# Side-chain swaps in a nanobody against sporulation protein F

A glycine, with no side chain to cover its backbone, sat in a helix at the modelled binding site, among nonpolar side chains and beside several loops. The target was stage 0 sporulation protein F, a two-component response regulator from Bacillaceae, and the binder was a 124-residue nanobody. All structures and binding outcomes here were predicted by computer rather than measured.

Target sequence: MIVDDQPGIRLLLEEILKTEGYEIKTAENGKEALDKIVNQPPDLLMVDYKLPIMDASALLHRLEESGVVVPAILMSGLAEELEGKKDQFPMVEEIFAKPFNIEDARERVNRILAKKTNN

Starting nanobody: QVQLQESGGGLVQAGGSLRLSCATSTHTSSILFMAWFRQAPGKEREFVAVLNRSGRSADYANSVKNRFTISRDNAKNTVYLQMNSLKPEDTAVYYCAALLEVADGRREEYYKNWGQGTQVTVSS

Predicted complex (target, then binder):
Amino acid sequence: MIVDDQPGIRLLLEEILKTEGYEIKTAENGKEALDKIVNQPPDLLMVDYKLPIMDASALLHRLEESGVVVPAILMSGLAEELEGKKDQFPMVEEIFAKPFNIEDARERVNRILAKKTNN
Amino acid sequence: QVQLQESGGGLVQAGGSLRLSCATSTHTSSILFMAWFRQAPGKEREFVAVLNRSGRSADYANSVKNRFTISRDNAKNTVYLQMNSLKPEDTAVYYCAALLEVADGRREEYYKNWGQGTQVTVSS
């Protein structure tokens, strides 16, 4: 699932990851994401750190309270904002500092999802 | 390594229209966002419009919503800004920019590839 309030980024990431064969769901804010995730948990969450309505920290906290465990990638324009968030949120496996390279992002997503198939 | 060339600026009466063009020197597949920014005299450069790679997602500054339209012609490697219902406040140098990485395409600090600018003057 991709959670970002910027349609240009959501559509771009959706296009790229669909070419890898993944099923993509999207949300524009943390509340929409929470509702979708609780009803049908995805294999991977890509979430922008700053979201309207419900931010990424509130979303991750609510997922933990609900017993939902999903590997997550946090995206941010300021890497310092993400400092310590891996320690704070066990679901966070990686951090993507914007600007980031699209090919590198594709490879890292593939690596995370390949690990899930070995369990 | 992207070269951008703006054209189509000029003098126009308030309420009039202009179309700006931005020709690119490279294949558009490596460009993730194309944007227009503008700078009025004595002001900081501000965001006007952005279009993603597919051309399916456009976003606009509130001051230009419903008056300006960003579009592209893939066959010509050209991005356009159609400016309608022009106001004196739209007077500025307009810049085309390209972003090759995933970032907020509305933020000028992420753009490393810029055109030289074209002057638009709207008379009252």

Numbering runs sequentially along each chain and follows no antibody scheme. At the start, the nanobody's CDR1 and CDR2 loops met the target helix between Pro7 and Glu15, while CDR3 reached target Gln6, Pro99, Phe100 and Ile102. Each design was made from, and compared with, the best so far, called the reference.

## Arg53Trp

With Arg53Trp in CDR2, predicted binding stayed about level. The arginine had only grazed target Leu12, Glu15 and Ile16. Tryptophan settled against Leu12, and binder Leu32 picked up target Ile102, but this extra packing brought no clear benefit, so the reference kept arginine.

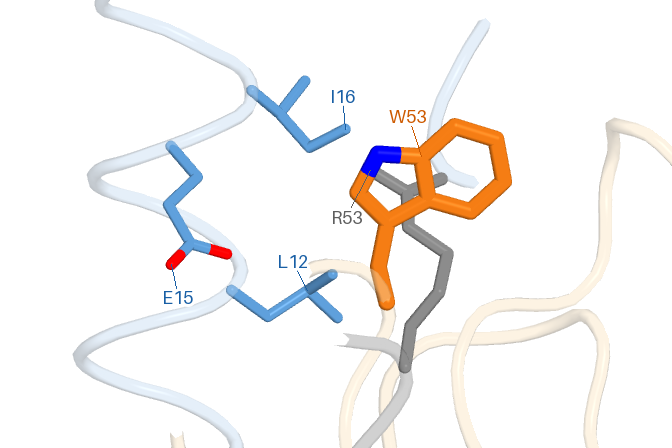
Arg53Trp, with the old side chain in gray, the new one in orange and target Leu12, Glu15 and Ile16 in blue. In every panel, a dashed line is a polar contact in that particular model; only those that persist from model to model count as bonds in the text.

## Asp104His

Once Asp104His was made in CDR3, the modelled interaction weakened. Aspartate had rested against target Gln6, whereas the histidine design could not be placed reliably. A small, acidic side chain may suit that neighbouring amide better than a ring.

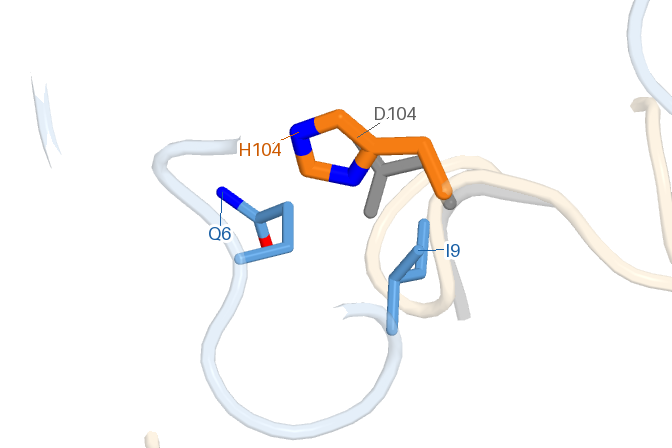
Asp104His beside target Gln6 and Ile9.

## Phe33Leu

The Phe33Leu design was predicted to bind more weakly than the reference. This CDR1 phenylalanine had covered target Gly8, Ile9 and Leu12, and with leucine no dependable arrangement emerged. Leucine kept the nonpolar character but probably lacked the breadth to span that turn of helix.

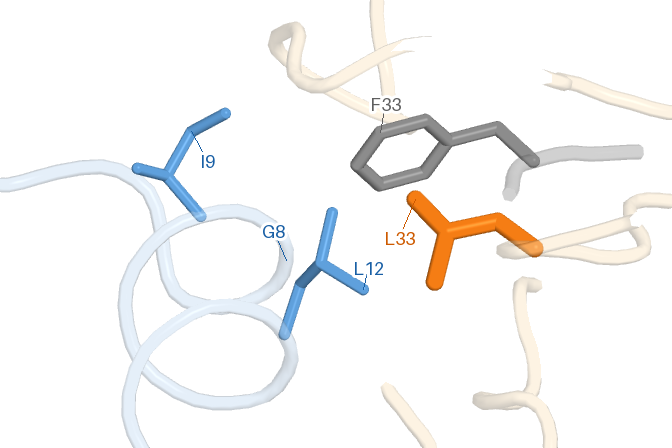
Phe33Leu with target Gly8, Ile9 and Leu12.

## Ser54Lys

Next came Ser54Lys in CDR2, which worsened predicted binding. Serine had hydrogen-bonded to target Glu15. Lysine could in principle have paired with that acid, but its position remained uncertain, so a short hydroxyl may simply have fitted the spacing better.

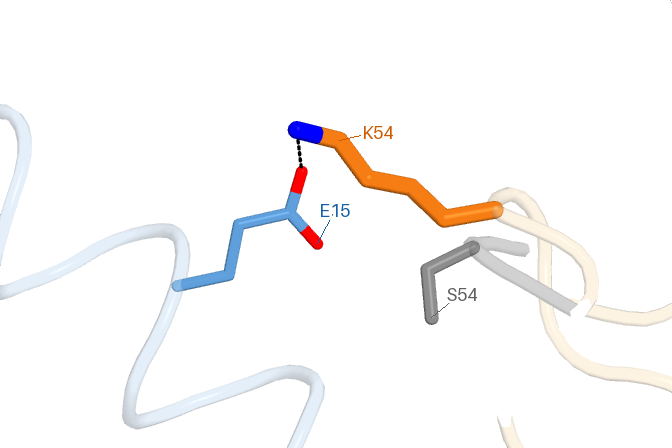
Ser54Lys near target Glu15.

## Ser57Tyr

When Ser57Tyr went into CDR2, predicted binding rose, and this design became the reference. Serine had touched target Pro7 and hydrogen-bonded to the Gly8 backbone. Tyrosine gave up that bond and lay across Pro7, Gly8 and Leu11, and the wider coverage apparently outweighed the loss. Elsewhere, binder Leu32 gained target Ile102, while binder Phe33 lost target Ile9.

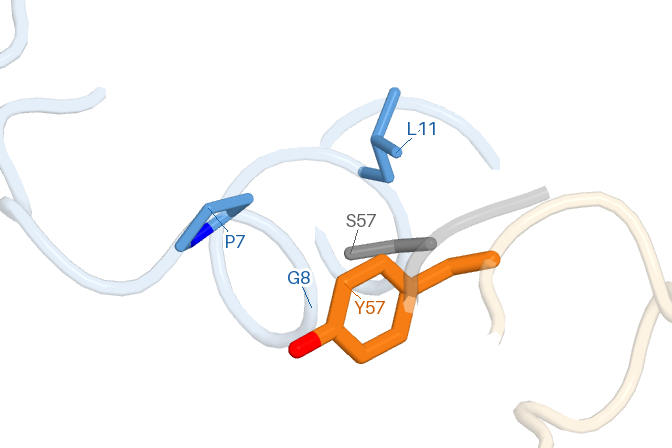
Ser57Tyr against target Pro7, Gly8 and Leu11.

## Tyr57Asp

With Tyr57Asp in place, the computed interaction was undermined. Aspartate still met target Pro7 and Leu11, but traded the ring's packing against Gly8 for a hydrogen bond to its backbone. Even a new salt bridge between binder Arg53 and target Glu15 did not compensate, which suggested that covering the glycine mattered more here than bonding to it.

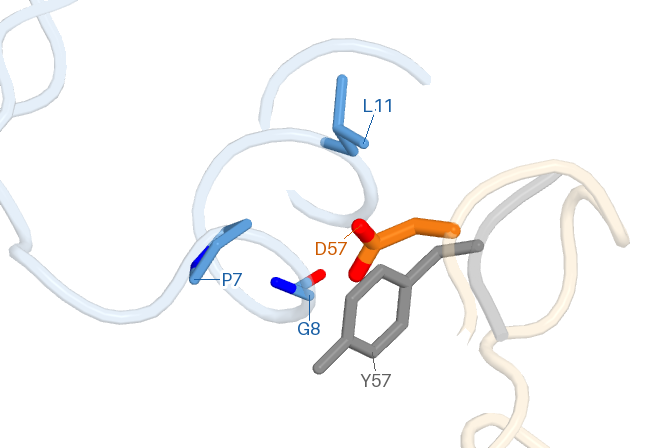
Tyr57Asp with target Pro7, Gly8 and Leu11.

## Tyr57Leu

The Tyr57Leu design was expected to bind far more weakly than the reference. Tyrosine's contacts with target Pro7, Gly8 and Leu11 gave way to an uncertain binding geometry. Hydrophobicity alone seemed insufficient, perhaps because a branched side chain cannot lie along the helix as a flat ring does.

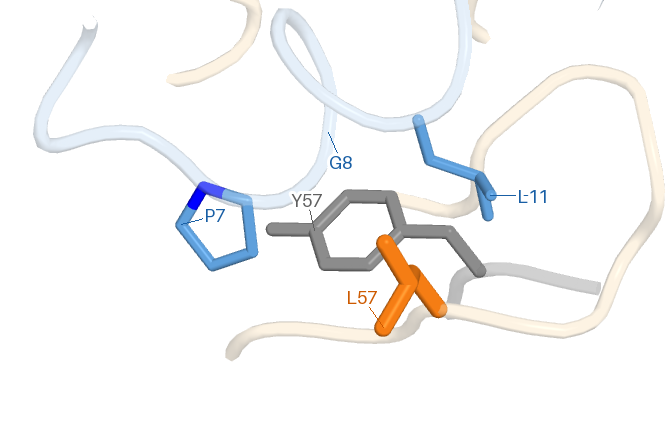
Tyr57Leu beside target Pro7, Gly8 and Leu11.

## Gly105Tyr

Then came Gly105Tyr in CDR3, which greatly improved predicted binding and was carried forward. Glycine had made no consistent contact, whereas tyrosine lay against target Gln6, Gly8 and Ile9 and hydrogen-bonded to the Gly8 backbone. Binder Phe33 and Val102 both gained contact with target Ile9, and binder Asp104 formed a hydrogen bond to target Gln6. The ring probably filled a gap and steadied its neighbours.

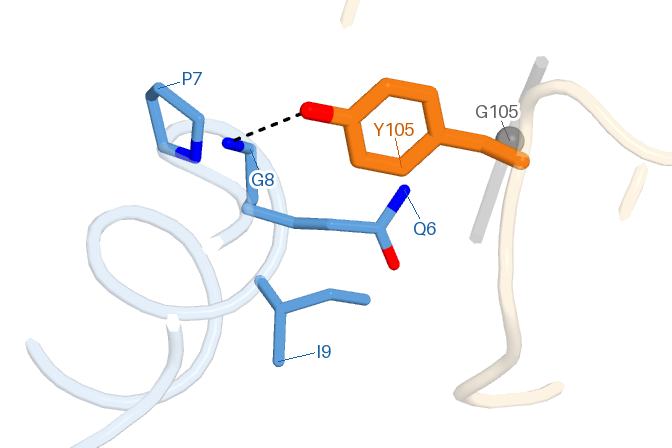
Gly105Tyr against target Gln6, Pro7, Gly8 and Ile9.

## Ala103Gly

With Ala103Gly in CDR3, predicted binding went up, making this the new reference. Alanine had leaned on target Pro99, and glycine merely brushed Gln6, Ile9 and Lys98. However, binder Tyr110 gained packing against target Leu78 and Lys98, plus a hydrogen bond to the Leu78 backbone. Removing the methyl group may have let the loop settle differently, paying off several residues away.

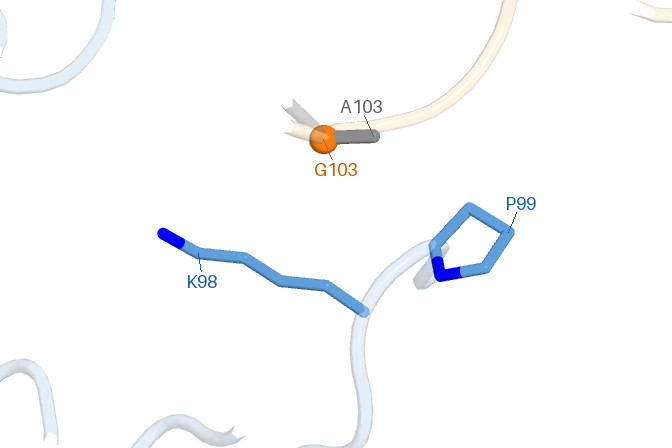
Ala103Gly near target Lys98 and Pro99.

## Tyr105His

Once Tyr105His was made, the modelled interaction was severely weakened. Histidine still touched target Gln6, Gly8 and Ile9 but lacked the hydrogen bond to Gly8, and binder Phe33 and Val102 both lost target Ile9. The smaller, more polar ring apparently could neither reach the backbone nor support the surrounding packing.

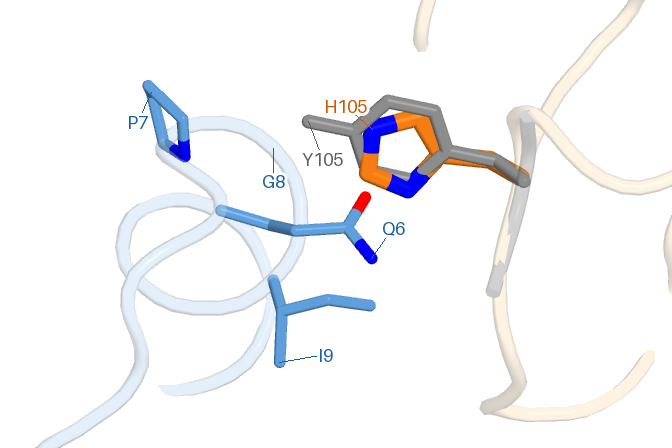
Tyr105His with target Gln6, Pro7, Gly8 and Ile9.

## Val102Tyr

The Val102Tyr design was predicted to bind far more weakly than the reference. This CDR3 valine had nestled among target Ile9, Phe100 and Ile102, with a backbone-to-backbone hydrogen bond to Phe100. Tyrosine kept all of that, reached target Leu13, Met75 and Lys98, and hydrogen-bonded to Asp4, although the reference's salt bridge from binder Arg53 to target Glu15 disappeared. These contacts did not readily explain so large a drop; crowding was one possibility.

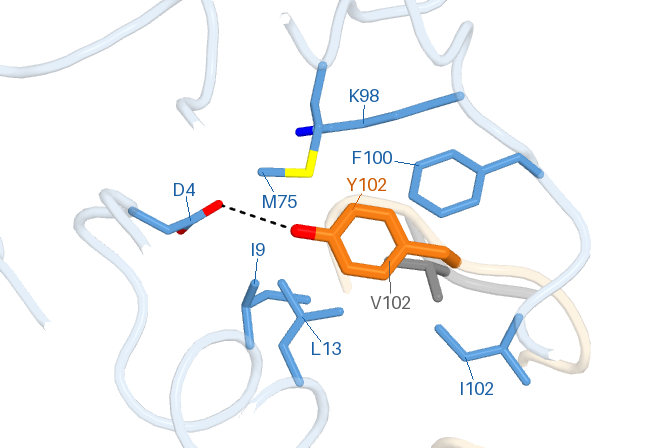
Val102Tyr among target Asp4, Ile9, Leu13, Met75, Lys98, Phe100 and Ile102.

## Val102Gln

Val102Gln followed, and it sharply worsened predicted binding. Valine's seat against target Ile9, Phe100 and Ile102 gave way to a complex too uncertain to interpret. A longer side chain ending in a polar amide was presumably a poor match for these nonpolar surroundings.

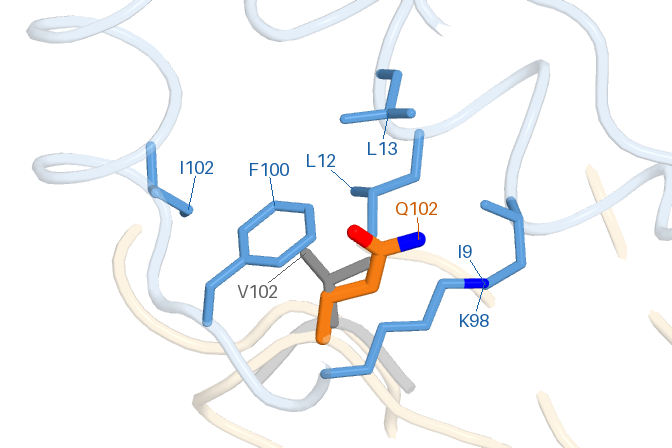
Val102Gln among target Ile9, Leu12, Leu13, Lys98, Phe100 and Ile102.

## Tyr105Gly

When Tyr105Gly restored the original residue, predicted binding fell steeply. Without the ring over target Gln6, Gly8 and Ile9, the design had no reliable placement. The tyrosine thus remained important with glycine at binder position 103.

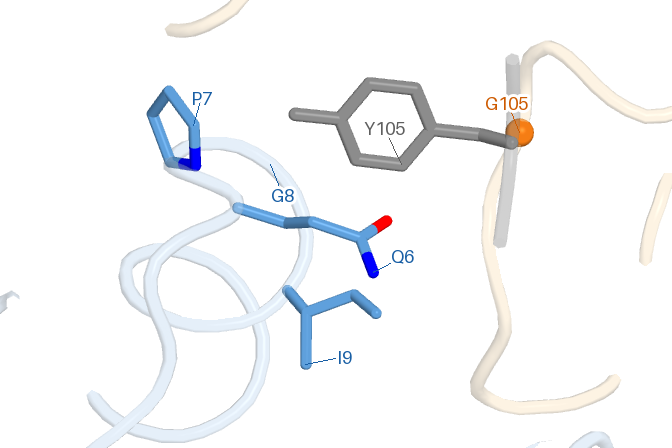
Tyr105Gly beside target Gln6, Pro7, Gly8 and Ile9.

## Tyr105Leu

After Tyr105Leu, the computed interaction was weaker. Leucine kept contact with target Gly8 and Ile9 and bonded to Gln6 through its own backbone, but the hydrogen bond to Gly8 was gone. Binder Phe33 also lost target Ile9, and binder Asp104 lost its bond to Gln6. Nonpolar bulk seemed to replace only part of tyrosine's contribution.

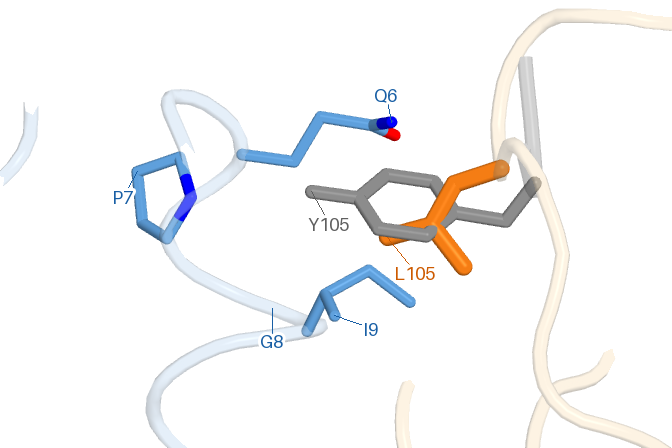
Tyr105Leu against target Gln6, Pro7, Gly8 and Ile9.

## Tyr110Arg

The Tyr110Arg design was expected to bind much more weakly than the reference. This CDR3 tyrosine had engaged target Leu78, Lys98 and Pro99, whereas arginine only skimmed Gly77 and Pro99, perhaps repelled by Lys98. Target Glu15 gained bonds to binder Ser54 and Arg56 but lost Arg53, and binder Phe33 lost target Ile9, suggesting that the nanobody had shifted.

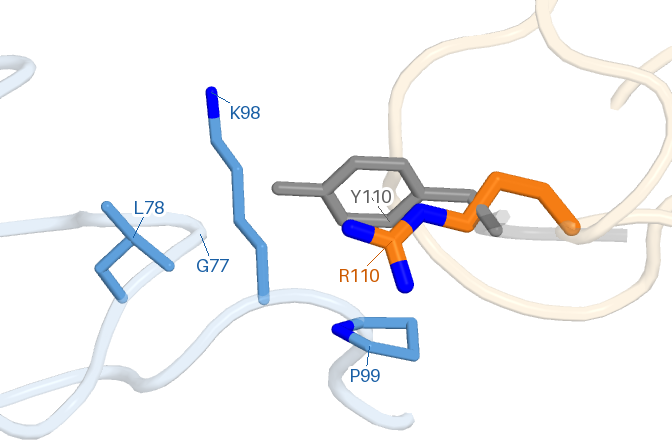
Tyr110Arg near target Gly77, Leu78, Lys98 and Pro99.

## Tyr105Ala

Next was Tyr105Ala, which made predicted binding far worse. As with glycine, no trustworthy arrangement emerged. A methyl group was presumably too small to cover target Gln6, Gly8 and Ile9, and it offered no hydrogen bond.

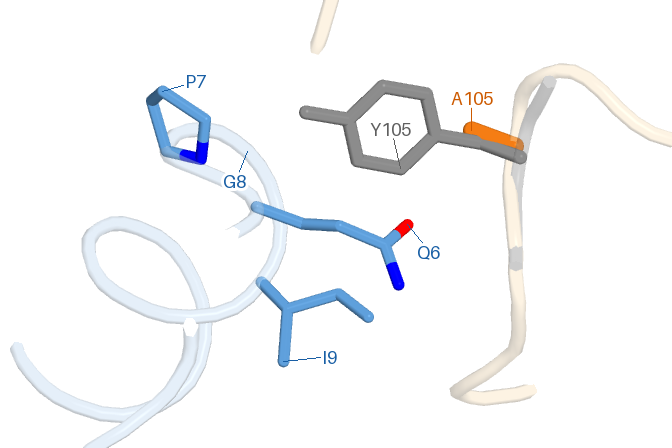
Tyr105Ala with target Gln6, Pro7, Gly8 and Ile9.

## Tyr57His

With Tyr57His in CDR2, predicted binding went down. Histidine held on to target Pro7 and Leu11 but no longer covered Gly8. Having a ring was not enough, and tyrosine's larger face probably made the difference.

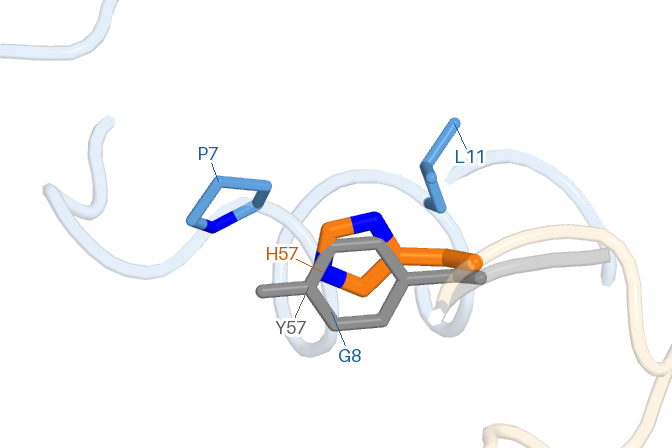
Tyr57His beside target Pro7, Gly8 and Leu11.

## Tyr110Thr

Once Tyr110Thr was made, the modelled interaction suffered. Threonine scarcely reached target Pro99 and lost Leu78 and Lys98, its hydroxyl probably falling short of the Leu78 backbone. Binder Val102 traded target Ile9 for Leu12, binder Phe33 also lost Ile9, and binder Arg53 lost its salt bridge to target Glu15.

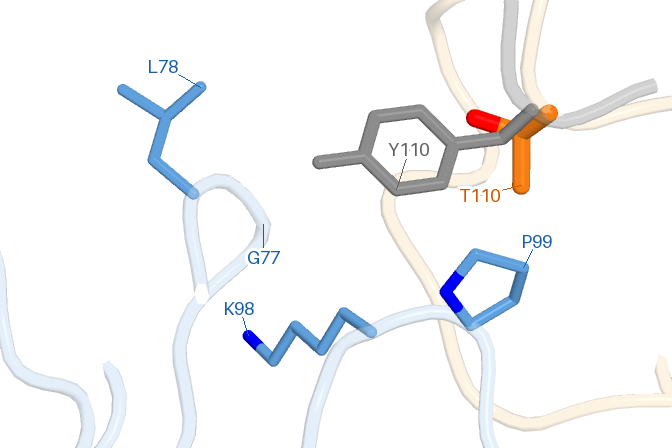
Tyr110Thr near target Gly77, Leu78, Lys98 and Pro99.

## Ser57Tyr + Ala103Gly + Gly105Tyr

The best design carried Ser57Tyr + Ala103Gly + Gly105Tyr. It was predicted to bind far better than the start, with a confidently modelled interface.

Final nanobody: QVQLQESGGGLVQAGGSLRLSCATSTHTSSILFMAWFRQAPGKEREFVAVLNRSGRYADYANSVKNRFTISRDNAKNTVYLQMNSLKPEDTAVYYCAALLEVGDYRREEYYKNWGQGTQVTVSS

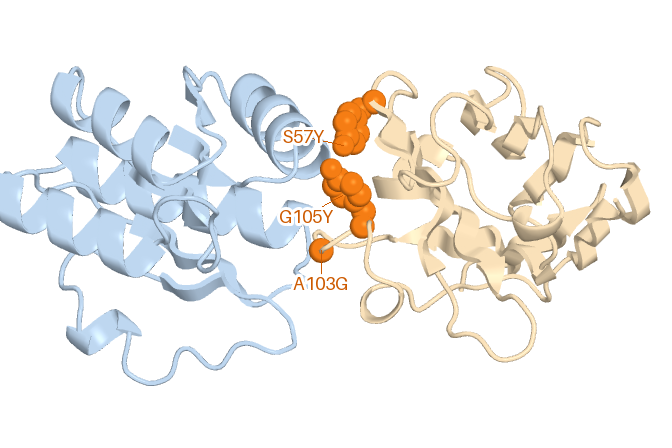
The whole final complex, with the target in pale blue, the binder in pale orange and Ser57Tyr + Ala103Gly + Gly105Tyr as orange spheres.

## What the target wanted from a binder

The predictions favored aromatic rings around target Gly8: binder Phe33 extending to target Leu12, Tyr57 spanning Pro7 and Leu11, and Tyr105 covering Gln6 and Ile9 while bonding to the glycine's backbone. On the target's loops, they favored binder Tyr110, which likewise combined packing with a backbone hydrogen bond, apparently helped by glycine at 103. Binder position 102 did best with compact, nonpolar valine against target Ile9, Phe100 and Ile102.

At the binder's polar positions, Ser54 and Asp104 were preferred to lysine and histidine respectively, while position 53 tolerated tryptophan in the starting design. The predictions argued against replacing any of those four aromatic residues with the smaller, aliphatic or charged side chains tried, and against larger, polar-tipped residues at 102, even when they made more contacts.